# Reviewing a minibinder against Dps

The site on this DNA starvation/stationary phase protection protein, Dps from Alphaproteobacteria, mixes exposed hydrophobic side chains with glutamates and open loop backbone. A binder has to cover the greasy parts while accommodating the charges and polar groups between them. All structures and outcomes here are computed predictions, untested by experiment.

Target sequence: MHQTRNTLSANIRAESVDLLNKHLASAIDLHGQLKQAHWNVRGPNFIALHGLFDKCAAEAETYSDLLAERARGLGGEAEGTVQRAAQFSGLLAYPLGVADGQEHVFAVSGALAAFGESAREAIDRAARLGDADTADLFTEISRNVDQQLWLVESHGAPQ

Starting 64-residue minibinder: NPENETEEEREARLKRELKAALKEAAKYLKKMPDSARIIRQAKTPKQGLLLVRIFLRMIRASQQ

The two are predicted to dock like this:
């Protein structure tokens, strides 16, 4: 932990930094999974899914930046390397070899739902730590992920 | 009522719900090996149930 004049206690800041870095790992992984889906989707709804997955990937990059910079502002290190993401991401592996658009919709919906559930749980965890601003940050991420999940899973409806 | 559950009771309930959801999903997963592969990665009953419920929701939507 780096020296800071931030008024949260060092113990609270350390715990918030750990929570943020856990989700930074997942957000970096999520970005990679969404790009994988974006590159490999085929079939009906290709243009809609190709564009939507890329938009979702851009949002995941935004989550990474929010998480990393909050961790830095609390006096922690942002642990945003691919190697750290591979080690600490809470997401399941995105399968290689998926070409069918509906199986990509399922896989992406699962990843967004898992990331969103973890972000929602992090709201409560940060609040219990006494770090309301980190709880608010996770609330912002959670709302945005919920919207992305809605847009993606709606492509699983009848065509 | 889930809000009065112990942790042990909650885990048992989630396991029962997952087993039931997998039974309902089984014939569809047979035709969708990539989706089945994703669901098999689940490490907890909670995670498995999340995935299987998403899967079943998509299947039900495709049948309307």
């Amino acid at each position: 932990m780096h020296q800071t004049r931030n008024t949260l206690s060092a113990n609270i800041r350390a715990e918030s930094v750990d929570l943020l870095n856990k989700h930074l790992a997942s957000a970096i992984d999520l970005h990679g999974q969404l790009k994988q889906a974006h590159w490999n989707v085929r079939g009906p709804n290709f243009i809609a899914l190709h564009g939507l997955f890329d938009k979702c990937a851009a949002e995941a990059e935004t989550y990474s930046d929010l998480l990393a910079e909050r961790a830095r502002g609390l006096g922690g290190e942002a642990e945003g390397t691919v190697q750290r993401a591979a080690q600490f991401s809470g997401l399941l592996a995105y399968p290689l070899g998926v070409a069918d658009g509906q199986e990509h919709v399922f896989a992406v919906s699962g990843a967004l739902a898992a990331f969103g559930e973890s972000a929602r749980e992090a709201i409560d965890r940060a609040a219990r730590l006494g770090d309301a601003d980190t709880a608010d940050l996770f609330t912002e991420i959670s709302r945005n992920v919920d919207q992305q999940l809605w847009l993606v899973e709606s492509h699983g409806a009848p065509q | 009522n889930p809000e009065n559950e112990t942790e042990e009771e909650r885990e048992a309930r989630l396991k029962r719900e997952l087993k039931a959801a997998l039974k309902e999903a089984a014939k569809y997963l047979k035709k969708m090996p990539d989706s089945a592969r994703i669901i098999r990665q689940a490490k907890t009953p909670k995670q498995g149930l999340l995935l299987v419920r998403i899967f079943l929701r998509m299947i039900r939507a495709s049948q309307q």

The binder meets the site mainly through its second and third helices. Below, residues numbered up to 64 are the binder's, and those from 92 upward are the target's. Each variant is made from and compared with the template, the best design so far.

## Beside the target's Pro95 loop

Carrying aspartate 34 to glutamate and lysine 43 to tryptophan, the binder is predicted to attach far less firmly. No reliable placement emerges. Asp34 lies against the target's Val98 and the like-charged Glu103, and glutamate keeps that charge, while Lys43 has no lasting contact. Neither change can be blamed separately.

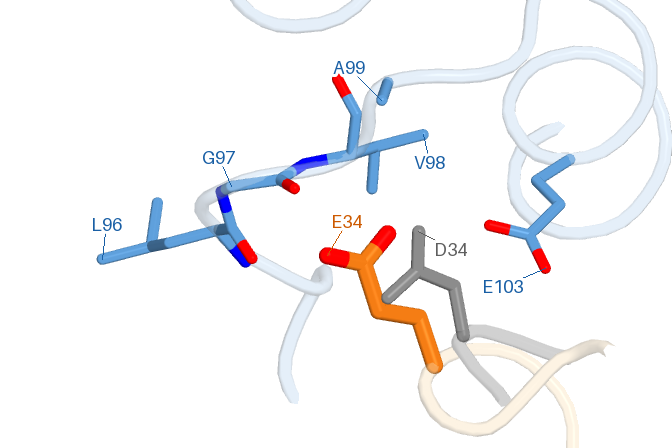
Aspartate 34 to glutamate near Val98 and Glu103, with the old side chain gray, the new one orange and target residues blue. These views use one predicted model apiece and draw its polar contacts as dashes; only those that persist from model to model count as bonds in the text.

With aspartate 34 to tyrosine, predicted affinity rises. Tyr34 rests against Pro95, Ala99 and Glu103 and hydrogen bonds to the Pro95 backbone. The gain plausibly comes from replacing a repelled carboxylate with a broad ring that covers the loop. This variant becomes the template.

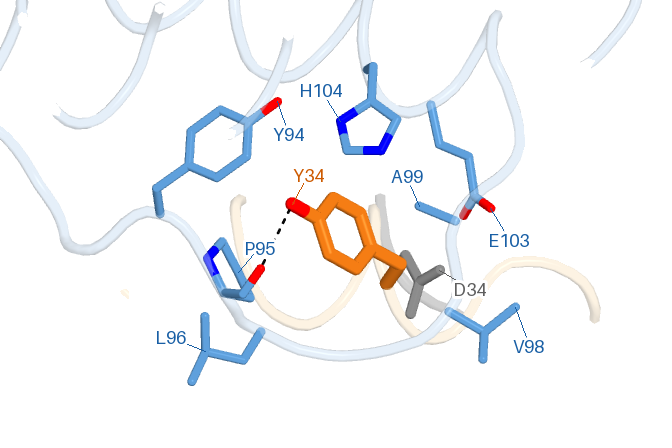
Aspartate 34 to tyrosine among the target's Pro95, Ala99 and Glu103.

Should tyrosine 34 to methionine, leucine 50 to tyrosine and phenylalanine 55 to asparagine be adopted, the target is expected to be held far more weakly. The binder has no convincing pose. The rings lying against Pro95 and Phe106 are both removed as the side chain facing Ala113 grows, so the cause cannot be isolated.

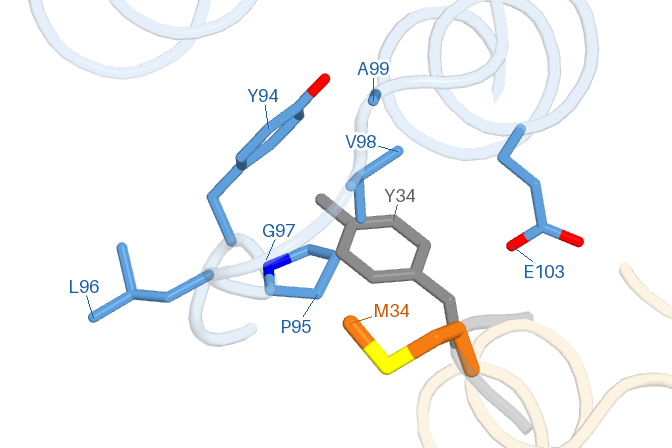
Tyrosine 34 to methionine beside the target's Pro95 and Glu103.

## The target helix around Gly110

For the variant with leucine 50 to phenylalanine and leucine 51 to tyrosine, modelled binding surpasses that of the template. Phe50 covers Ala114 as well as Ala113, and Tyr51 extends from Gly110 to Leu92 and Phe106. Glycine and alanine leave a low surface that large rings probably fill better than leucines. Binder Met32 also reaches Gln102, although Ile54 leaves Ser109 and the Lys46–Glu121 and Arg57–Glu153 salt bridges disappear. Both changes enter the template and share the credit.

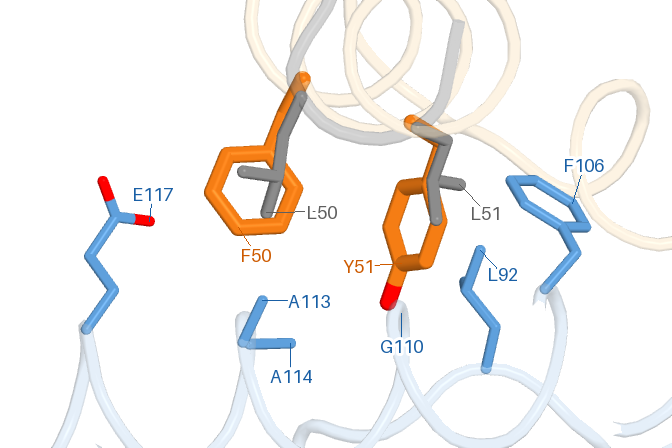
Leucine 50 to phenylalanine and leucine 51 to tyrosine, with the target's Leu92, Phe106, Gly110, Ala113 and Ala114.

Under glutamine 47 to glutamate and methionine 58 to glutamine, predicted binding is far worse. The binder adopts a different pose. Position 47 loses its light touch on Leu92, and position 58 leaves Gln102, Phe106 and Gly156 for Leu92, Pro95 and a hydrogen bond to the Ala93 backbone. Added negative charge may be unwelcome on this acidic surface, but the changes are not separated.

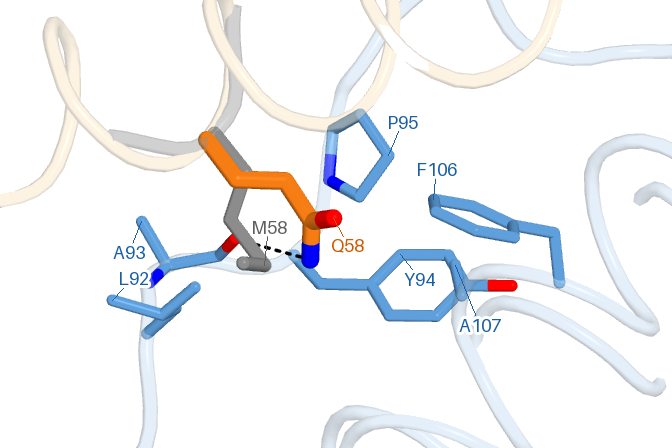
Methionine 58 to glutamine near the target's Leu92, Ala93 and Pro95, with the old binder laid onto the new pose.

## The loop between the binder's helices

Should the binder carry threonine 44 to serine, its computed affinity will fall sharply. Neither side chain makes steady contact with the target, so the contacts do not explain the loss.

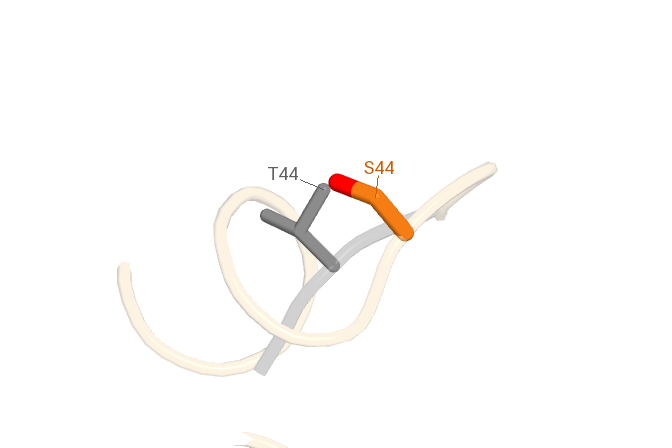
Threonine 44 to serine, with no target residue close enough to draw.

Carrying alanine 42 to tryptophan, the binder is expected to attach less firmly. Ala42 grazes Leu92, whereas tryptophan finds no lasting partner. The Met32–Gln102 and Tyr51–Phe106 contacts also lapse, suggesting that bulk in this loop disturbs how the helices sit.

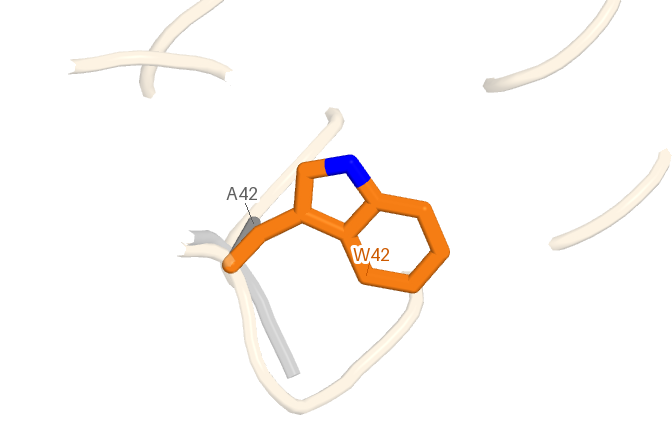
Alanine 42 to tryptophan, with no target residue within drawing range.

## The target's Glu103 and Phe106

With serine 35 to histidine, glutamine 47 to methionine and phenylalanine 55 to tryptophan, predicted affinity falls steeply. The binder cannot be placed with confidence. In the template, Ser35 hydrogen bonds to Glu103 through both backbone and side chain, and joins Phe55 against Phe106, while Gln47 skims Leu92. Crowding around Phe106 is one possible cause.

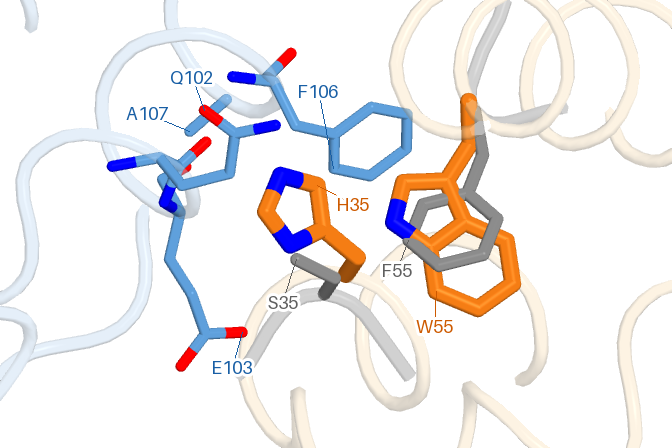
Serine 35 to histidine and phenylalanine 55 to tryptophan near the target's Glu103 and Phe106, with the variant laid onto the earlier pose.

Should methionine 32 to histidine be adopted, the model has the target held far more weakly. Met32 lies along Gln102 and Glu103, but histidine only brushes Glu103, and the backbone hydrogen bond from binder Tyr34 to Glu103 is lost. The flexible methionine seems to help seat the start of the second helix.

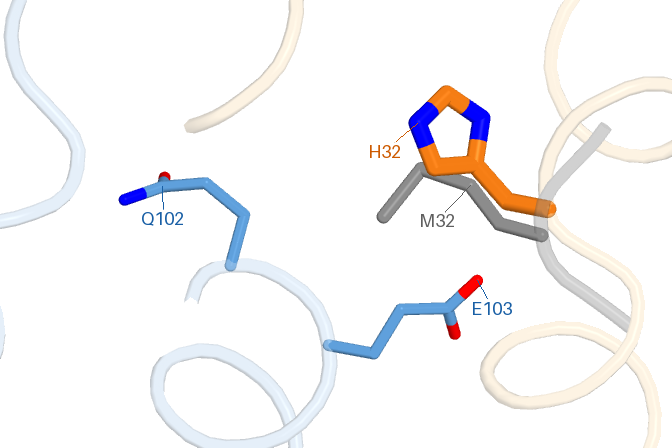
Methionine 32 to histidine beside the target's Gln102 and Glu103.

## Around the target's Gln102 and Val105

For the variant with arginine 37 to glutamine, valine 52 to alanine and methionine 58 to glutamine, predicted binding exceeds that of the template. Position 37 still meets Pro95, and position 52 remains out of contact. Gln58 keeps methionine's contacts with Phe106 and Gly156, adds Val105, and hydrogen bonds to the Gln102 side chain and the backbones of Gln102 and Phe106.

An amide that both fills space and pairs with polar groups is an attractive explanation, though it is not isolated here. The same glutamine fared badly alongside Glu47, so context evidently matters. All three changes pass into the template.

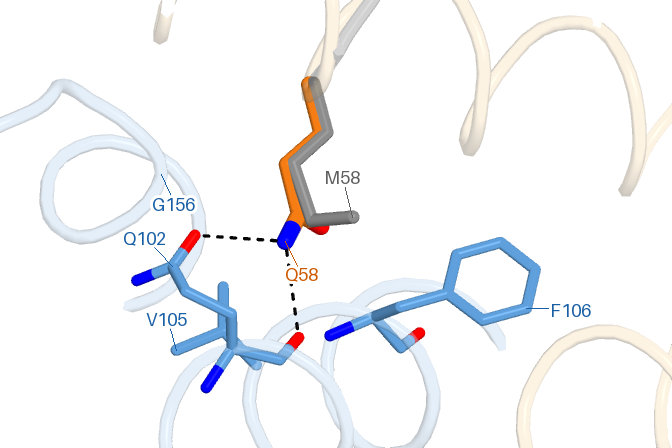
Methionine 58 to glutamine among the target's Gln102, Val105, Phe106 and Gly156.

Under phenylalanine 50 to methionine and glutamine 58 to leucine, computed binding is worse. Met50 still covers Ala113 and Ala114. Leu58 meets Val105, Phe106 and Glu153, but cannot make glutamine's hydrogen bonds. A Tyr51 hydrogen bond to the Gly110 backbone, a restored Arg57–Glu153 salt bridge and an Ala61–Ala157 contact apparently fail to compensate.

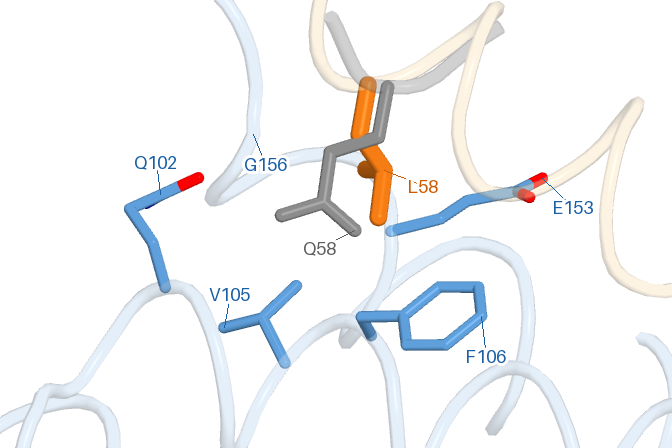
Glutamine 58 to leucine near the target's Val105, Phe106 and Glu153.

Should the binder carry tyrosine 51 to leucine and glutamine 58 to methionine, its predicted affinity will drop greatly. Leu51 only just reaches Leu92, Phe106 and Gly110. Met58 stays against Gln102, Val105 and Phe106 without hydrogen bonding. Looser packing and lost polar pairing may both contribute.

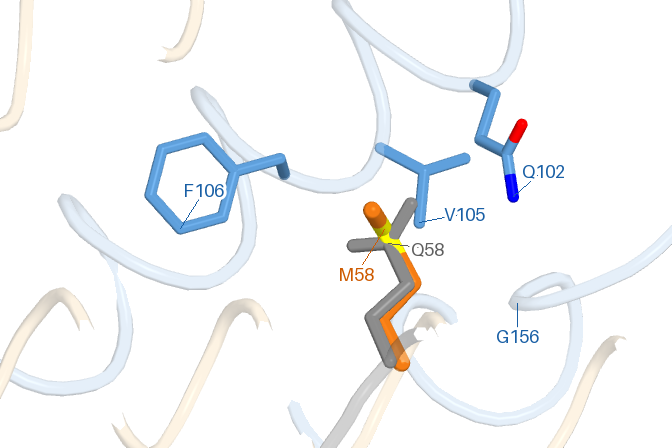
Glutamine 58 to methionine beside the target's Gln102, Val105 and Phe106.

Carrying tyrosine 34 to isoleucine, tyrosine 51 to isoleucine and glutamine 58 to histidine, the binder is modelled as attaching much less firmly. Ile34 exchanges Gly97 and Val98 for Ala99, Ile51 misses Gly110, and Met32 leaves Gln102. His58 keeps hydrogen bonds to Gln102 but not to Phe106. New Phe50–Glu117 and Ile54–Gly110 contacts and a Ser62–Gly156 backbone hydrogen bond do not appear to offset these losses.

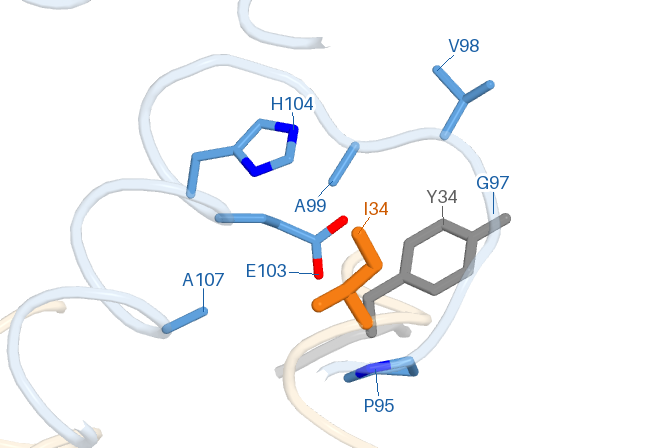
Tyrosine 34 to isoleucine near the target's Pro95, Ala99 and Glu103.

## Across the face from Leu92 to Glu117

With tyrosine 34 to aspartate and glutamine 41 to phenylalanine, expected affinity falls a long way. No dependable pose is found. Aspartate returns a negative charge to the vicinity of Glu103. Gln41 lies against Leu92 and Ala93 and hydrogen bonds to the Ala93 backbone, which a phenyl ring cannot do. Either change could be responsible.

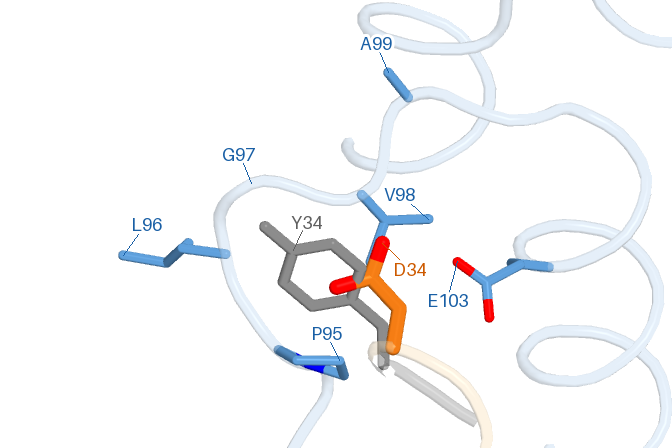
Tyrosine 34 to aspartate beside the target's Pro95, Val98 and Glu103.

Should serine 35 to methionine and alanine 42 to methionine be adopted, the predicted hold on the target will be much weaker. Its placement becomes uncertain. Methionine lacks the hydroxyl that Ser35 offers Glu103, and adds bulk both there and near Leu92. This fits the earlier losses with larger residues at these positions, without showing which matters more.

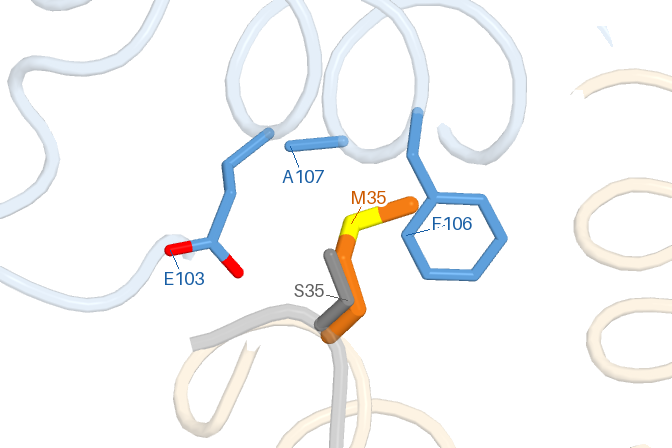
Serine 35 to methionine near the target's Glu103 and Phe106, with the variant laid onto the earlier pose.

For the variant with phenylalanine 50 to lysine and tyrosine 51 to isoleucine, modelled binding trails the template's by a wide margin. Lys50 gives up Ala113 and Ala114 for a glancing contact with Glu117, and Ile51 retains only Phe106. Binder Tyr34 shifts from Val98 toward Tyr94, Leu96 and the Pro95 backbone, while the Met32–Gln102 and Ile39–Phe106 contacts vanish. A nearby opposite charge seems a poor substitute for aromatic cover.

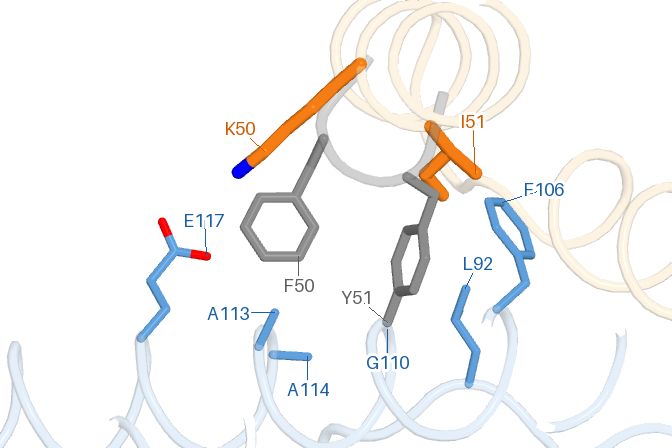
Phenylalanine 50 to lysine and tyrosine 51 to isoleucine, with the target's Phe106, Gly110, Ala113 and Glu117.

Under tyrosine 34 to isoleucine alone, predicted binding is much worse. Ile34 keeps Pro95, Glu103 and the backbone hydrogen bond to Glu103, but loses Gly97 and Val98. Being uncharged and hydrophobic is apparently not enough here, and tyrosine's reach along the loop probably matters.

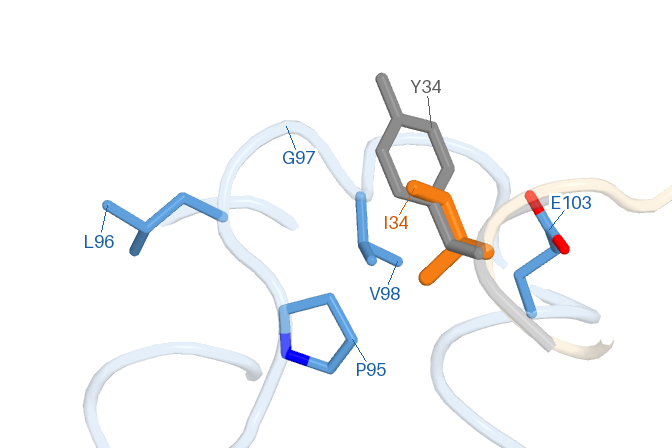
Tyrosine 34 to isoleucine beside the target's Pro95, Gly97, Val98 and Glu103.

Should the binder carry isoleucine 39 to tyrosine, phenylalanine 50 to lysine and glutamine 63 to isoleucine, its computed affinity will fall heavily. No trustworthy pose results. Tyr39 may crowd Phe106, and Lys50 again removes the ring over the alanines, while Gln63 has no steady contact to lose. Their effects cannot be disentangled.

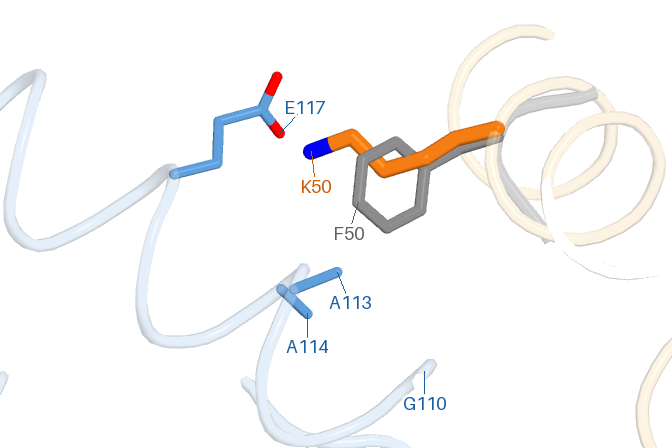
Phenylalanine 50 to lysine near the target's Ala113, Ala114 and Glu117, with the variant laid onto the earlier pose.

## What the site asks of a binder

The best design carries Tyr34, Gln37, Phe50, Tyr51, Ala52 and Gln58. It is predicted to bind far better than the starting design, with a confidently modelled interface.

Final sequence: NPENETEEEREARLKRELKAALKEAAKYLKKMPYSAQIIRQAKTPKQGLFYARIFLRQIRASQQ

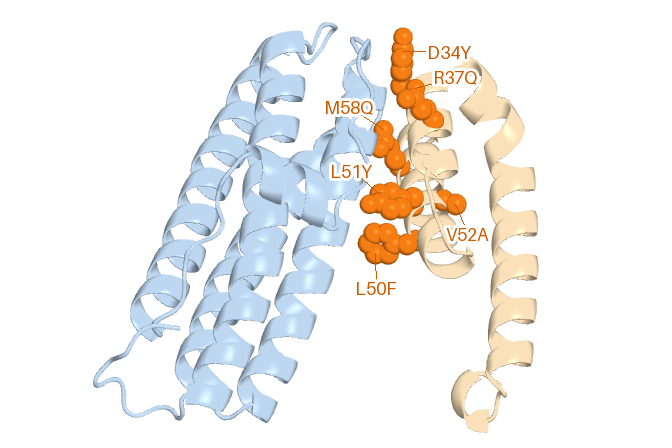
The final complex, with the target pale blue, the binder pale orange and side chains that differ from the start as orange spheres.

The predictions favor a binder that surrounds the target's Phe106 with hydrophobic side chains, here Ile38, Ile39, Tyr51, Ile54 and Phe55. They favor tyrosine at position 34 along the Pro95 loop, and aromatic rings at 50 and 51 over Gly110, Ala113 and Ala114. Methionine suits position 32 beside Gln102 and Glu103. The preferred polar partners are a small hydroxyl at 35 for Glu103, an amide at 41 for the Ala93 backbone and an amide at 58 for Gln102 and the Phe106 backbone. The evidence is most direct at 32 and 34, which were changed singly; the other preferences rest on combined changes or modelled contacts.

The predictions argue against an acid at 34, bulk at 35 or 42, and trading the rings at 34, 50 and 51 for aliphatic or charged side chains. They give little reason to pursue peripheral salt bridges at the expense of central packing. They also favor leaving Thr44 alone, even though it makes no steady contact with the target.